# Substitutions in a minibinder against an archaeal elongation factor Tu-type domain

The starting design is a 63-residue minibinder that rests mainly on its second helix, against an archaeal elongation factor Tu-type domain-containing protein. Nothing was assayed: all structures and effects on binding are model predictions.

Target sequence: MVYPGRLLYLKDHTFRAKGPAIVGMRVVAGRVHIGQRIMKLDGTPVGQIKSLRTRDSEDVKQGVEGDELAVAVRGPTVGRHIEELDEFYVDVPESHAKRLKNIELDSKEQEILDELIKLHRKENHFWGR

Starting design: SDYIDGMNAAQLRVEADRLEANVQRAEASGLYTDEEVDELLKEHIRVKFKYLEVKAQEEAANQ

Modelled complex:
Amino acid sequence: MVYPGRLLYLKDHTFRAKGPAIVGMRVVAGRVHIGQRIMKLDGTPVGQIKSLRTRDSEDVKQGVEGDELAVAVRGPTVGRHIEELDEFYVDVPESHAKRLKNIELDSKEQEILDELIKLHRKENHFWGR
Amino acid sequence: SDYIDGMNAAQLRVEADRLEANVQRAEASGLYTDEEVDELLKEHIRVKFKYLEVKAQEEAANQ
């Protein structure tokens, strides 16, 4: 199950500009897992999370609210597609969004899910129904 | 890991920049496996995180 998440690209936390881009992010709400796709807050696709690493460079599979992680993302280039202080949503797949409607989410997770639904419904009115 | 204990932000900045340059040279050379480049990258990430942490501590101490 892919749960909602919101990430902040921290100031000065650029470790690699591309191939993949590796940047320091804080999980500001929800959660994030390796393999998930992320998008900008306006719905623009960004890329796929390839790895999450702690400040000691230990690989982890997931991040939770409050964590600061080196996030490797395949797709974007720093300075072209993403910049420090950008925020991102975890892009919850439609099938998972349908199931999440039946699960009690915390208020921050619910706000993210509602925004994802709004963004995706600009292209598909019935998305997540 | 331990060799950076006790460094101030200025010293950590220099070390993080050196490690970043090492990753870039290793990549450009074509002589190293992906795993070898990744080990260099892990060390760069670790030291840069430490730099950013110590920098924030020094800035807070000046408030």

Binder H44, I45, K48 and F49 gather around F15, in a target loop, and F49 also reaches target strand residues L69 and A70. Salt bridges surround this centre, joining binder E27, D38, E53 and K55 to target R16, R53, R55 and D12, respectively. Each mutant is built from and compared with the incumbent, the best design up to that point.

## 1. R46->I + E53->R

With R46->I + E53->R, the binder is predicted to hold the target much less firmly. In helix 2, I46 still touches target D56 but lacks the arginine's hydrogen bond to the backbone of target S57. At binder position 53, a salt bridge to target R55 gives way to two neighbouring positive charges. Repulsion is plausible, although neither substitution is isolated.

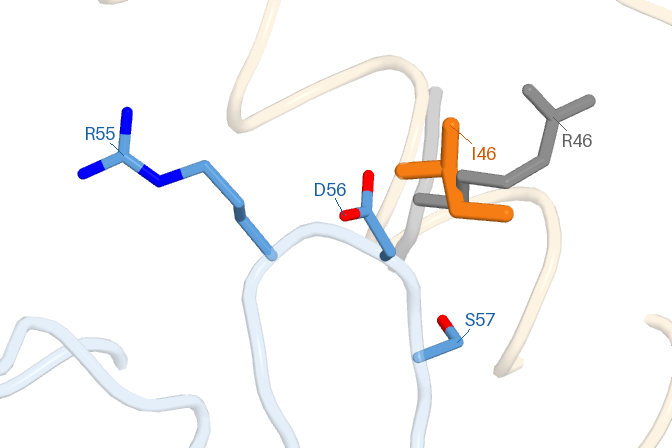
R46->I near target R55, D56 and S57, with the old side chain gray, the new one orange and target residues blue. The close-ups each come from a single predicted structure, whose polar contacts are dashed; the discussion ignores those that don't recur across predictions.

## 2. I45->A

Mutant I45->A behaves as an improved binder in the model. The isoleucine touches target F15 and A70, whereas alanine touches only F15. A small, helix-favouring residue may let helix 2 settle more comfortably at this central site. The mutant becomes the incumbent.

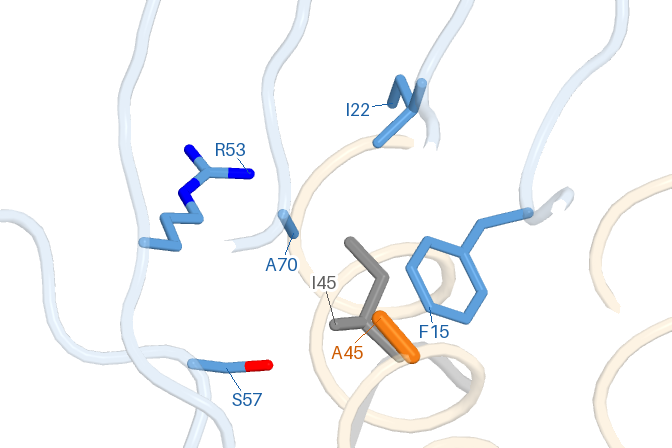
I45->A with target F15, I22, R53, S57 and A70.

## 3. R46->K

The predicted change in binding for R46->K is essentially none. Lysine keeps the positive charge and, like arginine, lies against target D56, which suggests that either long basic side chain serves. The incumbent retains R46.

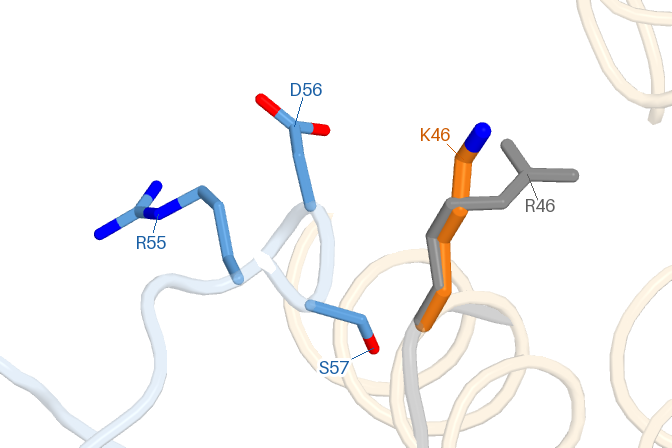
R46->K beside target R55, D56 and S57.

## 4. F49->W

If F49->W is introduced, predicted binding stays about the same. The larger ring keeps phenylalanine's contacts with target H13, F15, R55, L69 and A70 and adds G24 and E68. However, binder A45 leaves target F15, binder R46 leaves target D56, and the salt bridge from binder E53 to target R55 opens. Gains and losses may cancel, and the incumbent is unchanged.

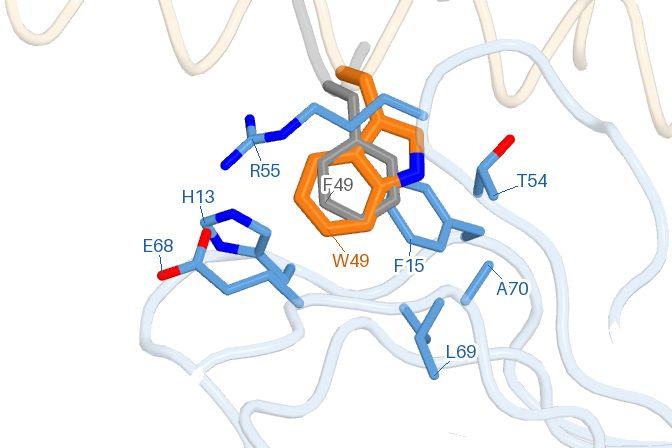
F49->W among target H13, F15, T54, R55, E68, L69 and A70.

## 5. K42->L + R46->H

Adding K42->L + R46->H should make binding far weaker. In the incumbent, K42 lies along target R53 and S57, hydrogen-bonds to the S57 backbone and forms a salt bridge with D59, while binder R46 meets target D56. The mutant cannot be placed reliably. Removing positive charge opposite this acidic stretch is a possible cause, with each substitution's share unknown.

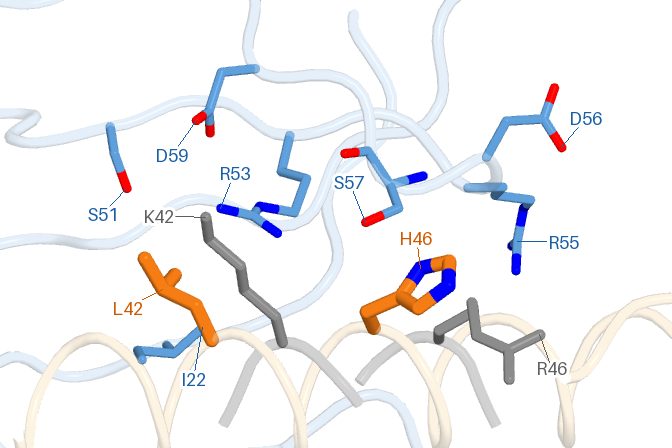
K42->L + R46->H with target I22, S51, R53, R55, D56, S57 and D59.

## 6. D38->L

D38->L yields a much looser predicted binder. The aspartate in helix 2 forms a salt bridge with target R53, which leucine only grazes. Binder K42 also loses its contacts with target S57, and binder L41 leaves target I22, although binder R46 now reaches S57. The charge pair appears to secure this end of the helix.

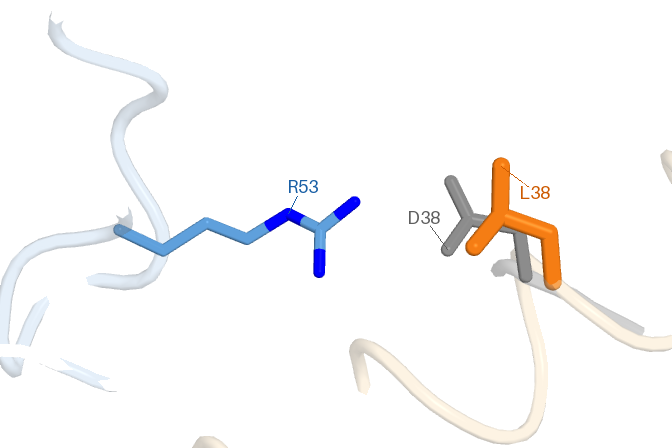
D38->L opposite target R53.

## 7. E27->D

With E27->D, the binder is expected to hold the target far less firmly. E27 reaches from helix 1 to form a salt bridge with target R16, and the mutant has no dependable modelled position. Aspartate keeps the charge but is one methylene shorter and less favourable in a helix, so reach or helix stability may matter.

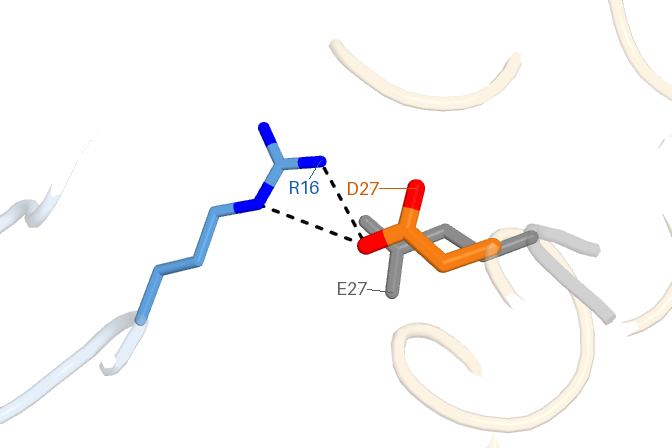
E27->D opposite target R16.

## 8. D38->Q

Mutant D38->Q behaves as a severely compromised binder in the prediction. Glutamine hydrogen-bonds to target R53, replacing the salt bridge with a neutral interaction. Together with the leucine result, this suggests that the site needs negative charge, perhaps partly because binder K42 sits close to the same arginine.

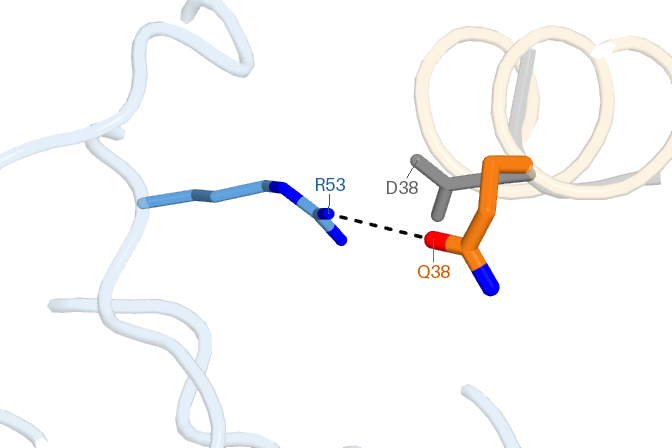
D38->Q facing target R53.

## 9. E27->K + K48->I

The computed change in binding for E27->K + K48->I is a large decrease. No trustworthy complex emerges. Lysine at binder position 27 would bring positive charge toward target R16. Binder K48 normally lies against target F15 and hydrogen-bonds to the T14 backbone, a bond the isoleucine side chain cannot make. Either substitution could be responsible.

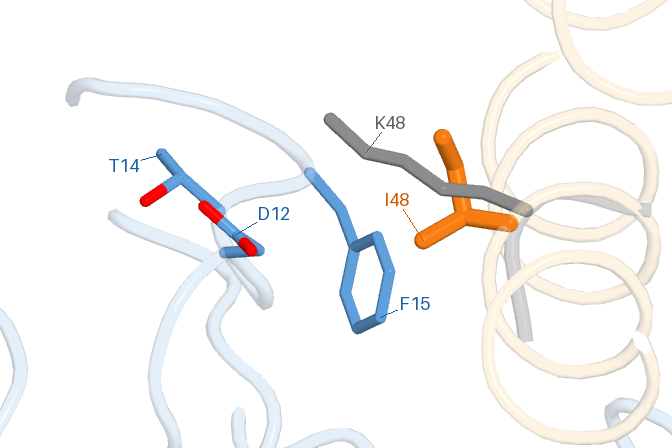
K48->I laid onto the earlier design's pose, with target D12, T14 and F15.

## 10. L52->T

If L52->T is introduced, the predicted verdict is impaired binding. Leucine in helix 2 covers target D12 and H13, while the shorter threonine reaches only H13. Binder R13 and K48 gain salt bridges to target D12, but K48 loses its bond to the target T14 backbone, and binder L41 leaves target I22. The new charge pairs apparently do not make up for the lost fit.

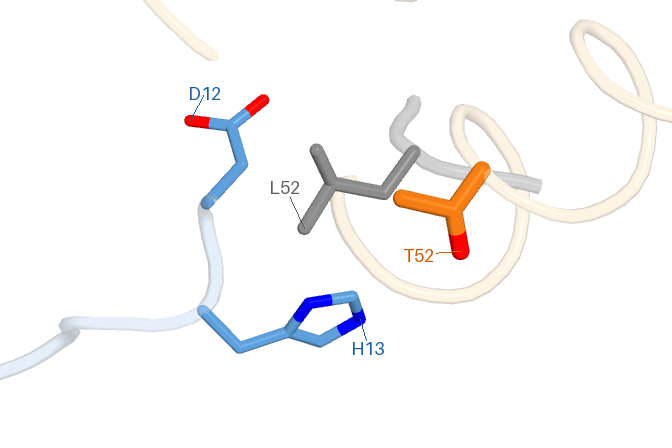
L52->T beside target D12 and H13.

## 11. A45->D + E53->L

Adding A45->D + E53->L should weaken binding greatly. The model finds no convincing placement for this mutant. Aspartate would put a charge where alanine meets the ring of target F15, and leucine cannot replace glutamate's salt bridge with target R55. Burying a charge is probably costly, but the two effects are not separated.

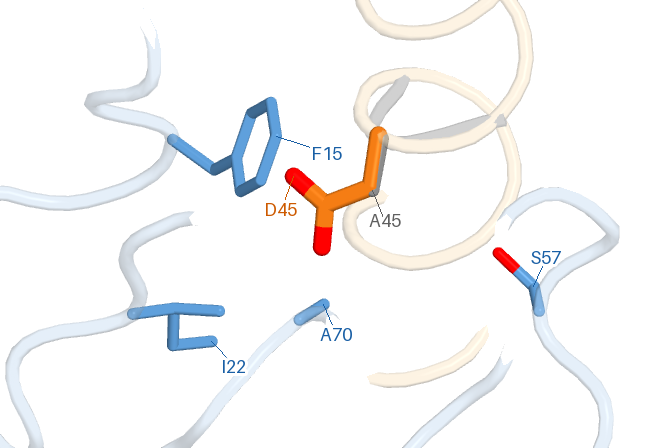
A45->D laid onto the earlier design's pose, with target F15, I22, S57 and A70.

## 12. F49->S

F49->S yields a far looser binder in the model. Phenylalanine spans the surface formed by target H13, F15, R55, L69 and A70, and with serine the binding arrangement becomes uncertain. A small polar side chain would leave this central patch largely uncovered.

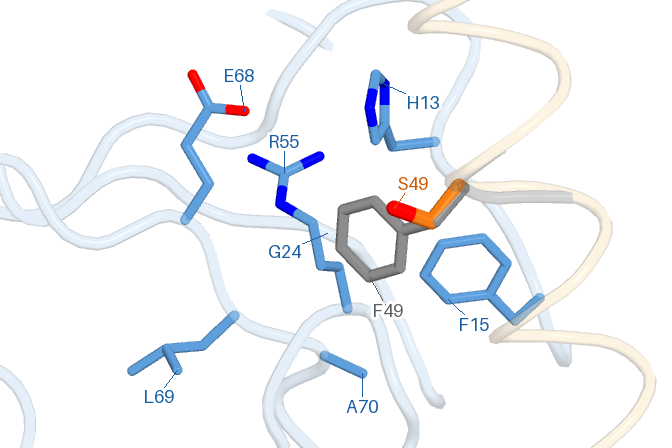
F49->S laid onto the earlier design's pose, with target H13, F15, G24, R55, E68, L69 and A70.

## 13. A45->M + F49->W

With A45->M + F49->W, the binder is predicted to hold the target less firmly. Methionine touches target F15 as alanine does, and tryptophan adds target E68 to the ring's contacts. Binder L41, however, leaves target R16 and I22, and binder K42 loses its bond to the target S57 backbone. Since F49->W alone is neutral, methionine is the likelier cause, perhaps through crowding beside the larger ring.

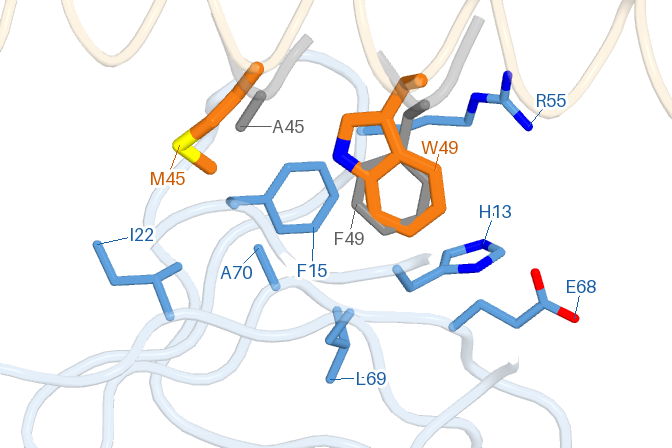
A45->M + F49->W with target H13, F15, I22, R55, E68, L69 and A70.

## 14. N8->T + A45->Q

Mutant N8->T + A45->Q behaves as a compromised binder in the model. Binder position 8, in a loop, has no lasting target contact with either residue. Q45 keeps target F15, adds A70, and hydrogen-bonds to S57 and the T54 backbone. These added contacts do not explain the decline. A preference for a small residue at 45 would fit, although N8->T may contribute.

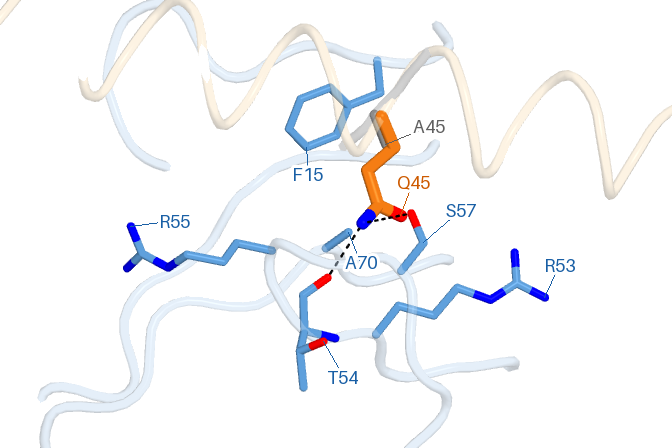
A45->Q with target F15, R53, T54, R55, S57 and A70.

## 15. F49->W + K50->R

The predicted change in binding for F49->W + K50->R is an increase. Tryptophan gains target G24 and E68 and gives up A70, while binder E53 loses its salt bridge to target R55. Neither lysine nor arginine at position 50 of helix 2 steadily touches the target. Because F49->W alone is neutral, the gain seems to need R50, by itself or in combination, and the contacts do not show why. Both substitutions enter the incumbent.

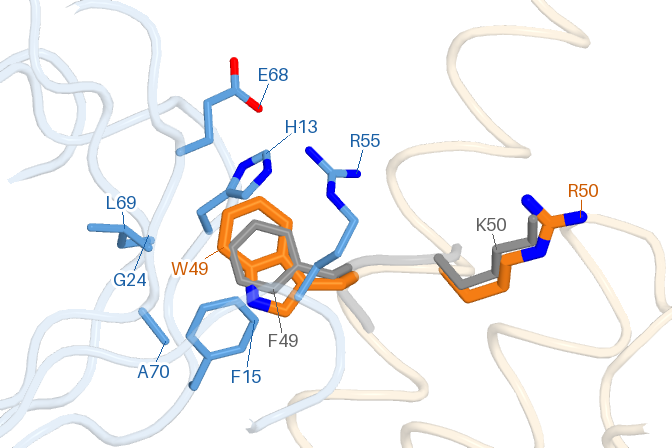
F49->W + K50->R with target H13, F15, G24, R55, E68, L69 and A70.

## 16. H44->F

If H44->F is introduced, the computed verdict is improved binding. Both rings lie against target F15, but phenylalanine is less polar and probably makes a better partner for that aromatic side chain. The improvement comes despite binder L41 losing contact with target I22. F44 is carried forward.

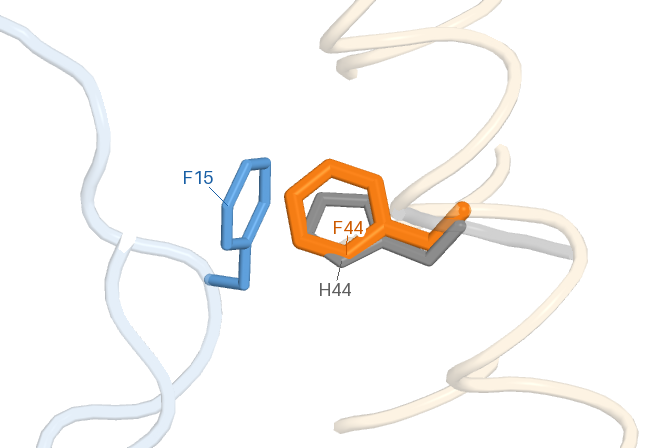
H44->F beside target F15.

## 17. W49->Y

Adding W49->Y should make binding weaker. Tyrosine keeps target F15 and R55 but loses H13, G24, E68 and L69. Binder K42 loses its contact with target R53 and its bond to the S57 backbone, and binder L41 leaves target R16, although binder K48 gains a salt bridge to target D12. Phenylalanine covers this site broadly in earlier designs, so the hydroxyl may be more to blame than the smaller ring. The incumbent keeps W49.

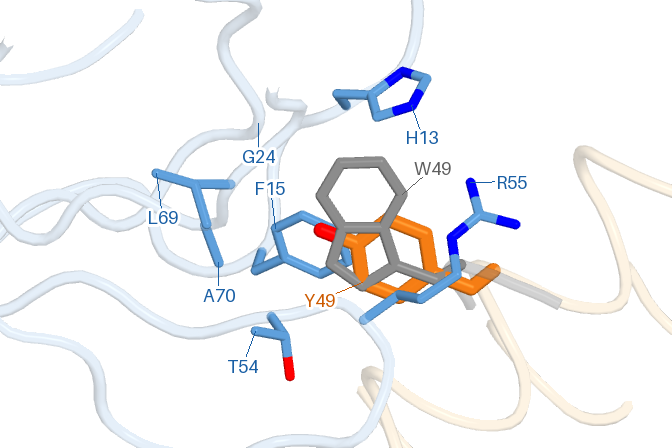
W49->Y with target H13, F15, G24, T54, R55, L69 and A70.

## The final design and what the target favours

The best design overall carries H44->F + I45->A + F49->W + K50->R and is predicted to bind far better than the start. Its interface is modelled with confidence and again includes the salt bridge from binder E53 to target R55.

Final design: SDYIDGMNAAQLRVEADRLEANVQRAEASGLYTDEEVDELLKEFARVKWRYLEVKAQEEAANQ

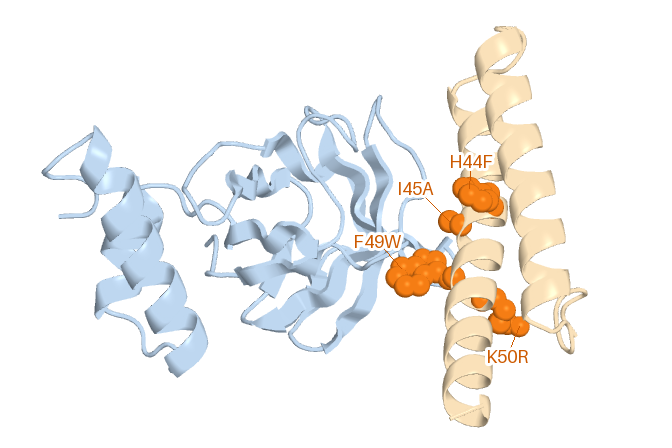
The final complex, with the target pale blue, the binder pale orange and side chains that differ from the start as orange spheres.

The predictions favour a nonpolar centre around target F15, with phenylalanine at binder position 44, alanine at 45 and a broad aromatic ring at 49. Tryptophan and phenylalanine both serve at 49, with tryptophan coming out ahead only alongside binder R50. Leucine suits position 52, against target D12 and H13.

Around this centre, the predictions favour binder E27 opposite target R16, binder D38 opposite target R53, and arginine or lysine at binder position 46 near target D56. Binder K42, K48 and E53 are reasonable to retain, though each is changed only in a double mutant, and the role of binder K55 is untested.

The binder changes to avoid, on these predictions, are neutralising D38, shortening E27 or L52, and placing serine or tyrosine at 49. Larger or charged residues at 45 also appear unfavourable, even where they add contacts.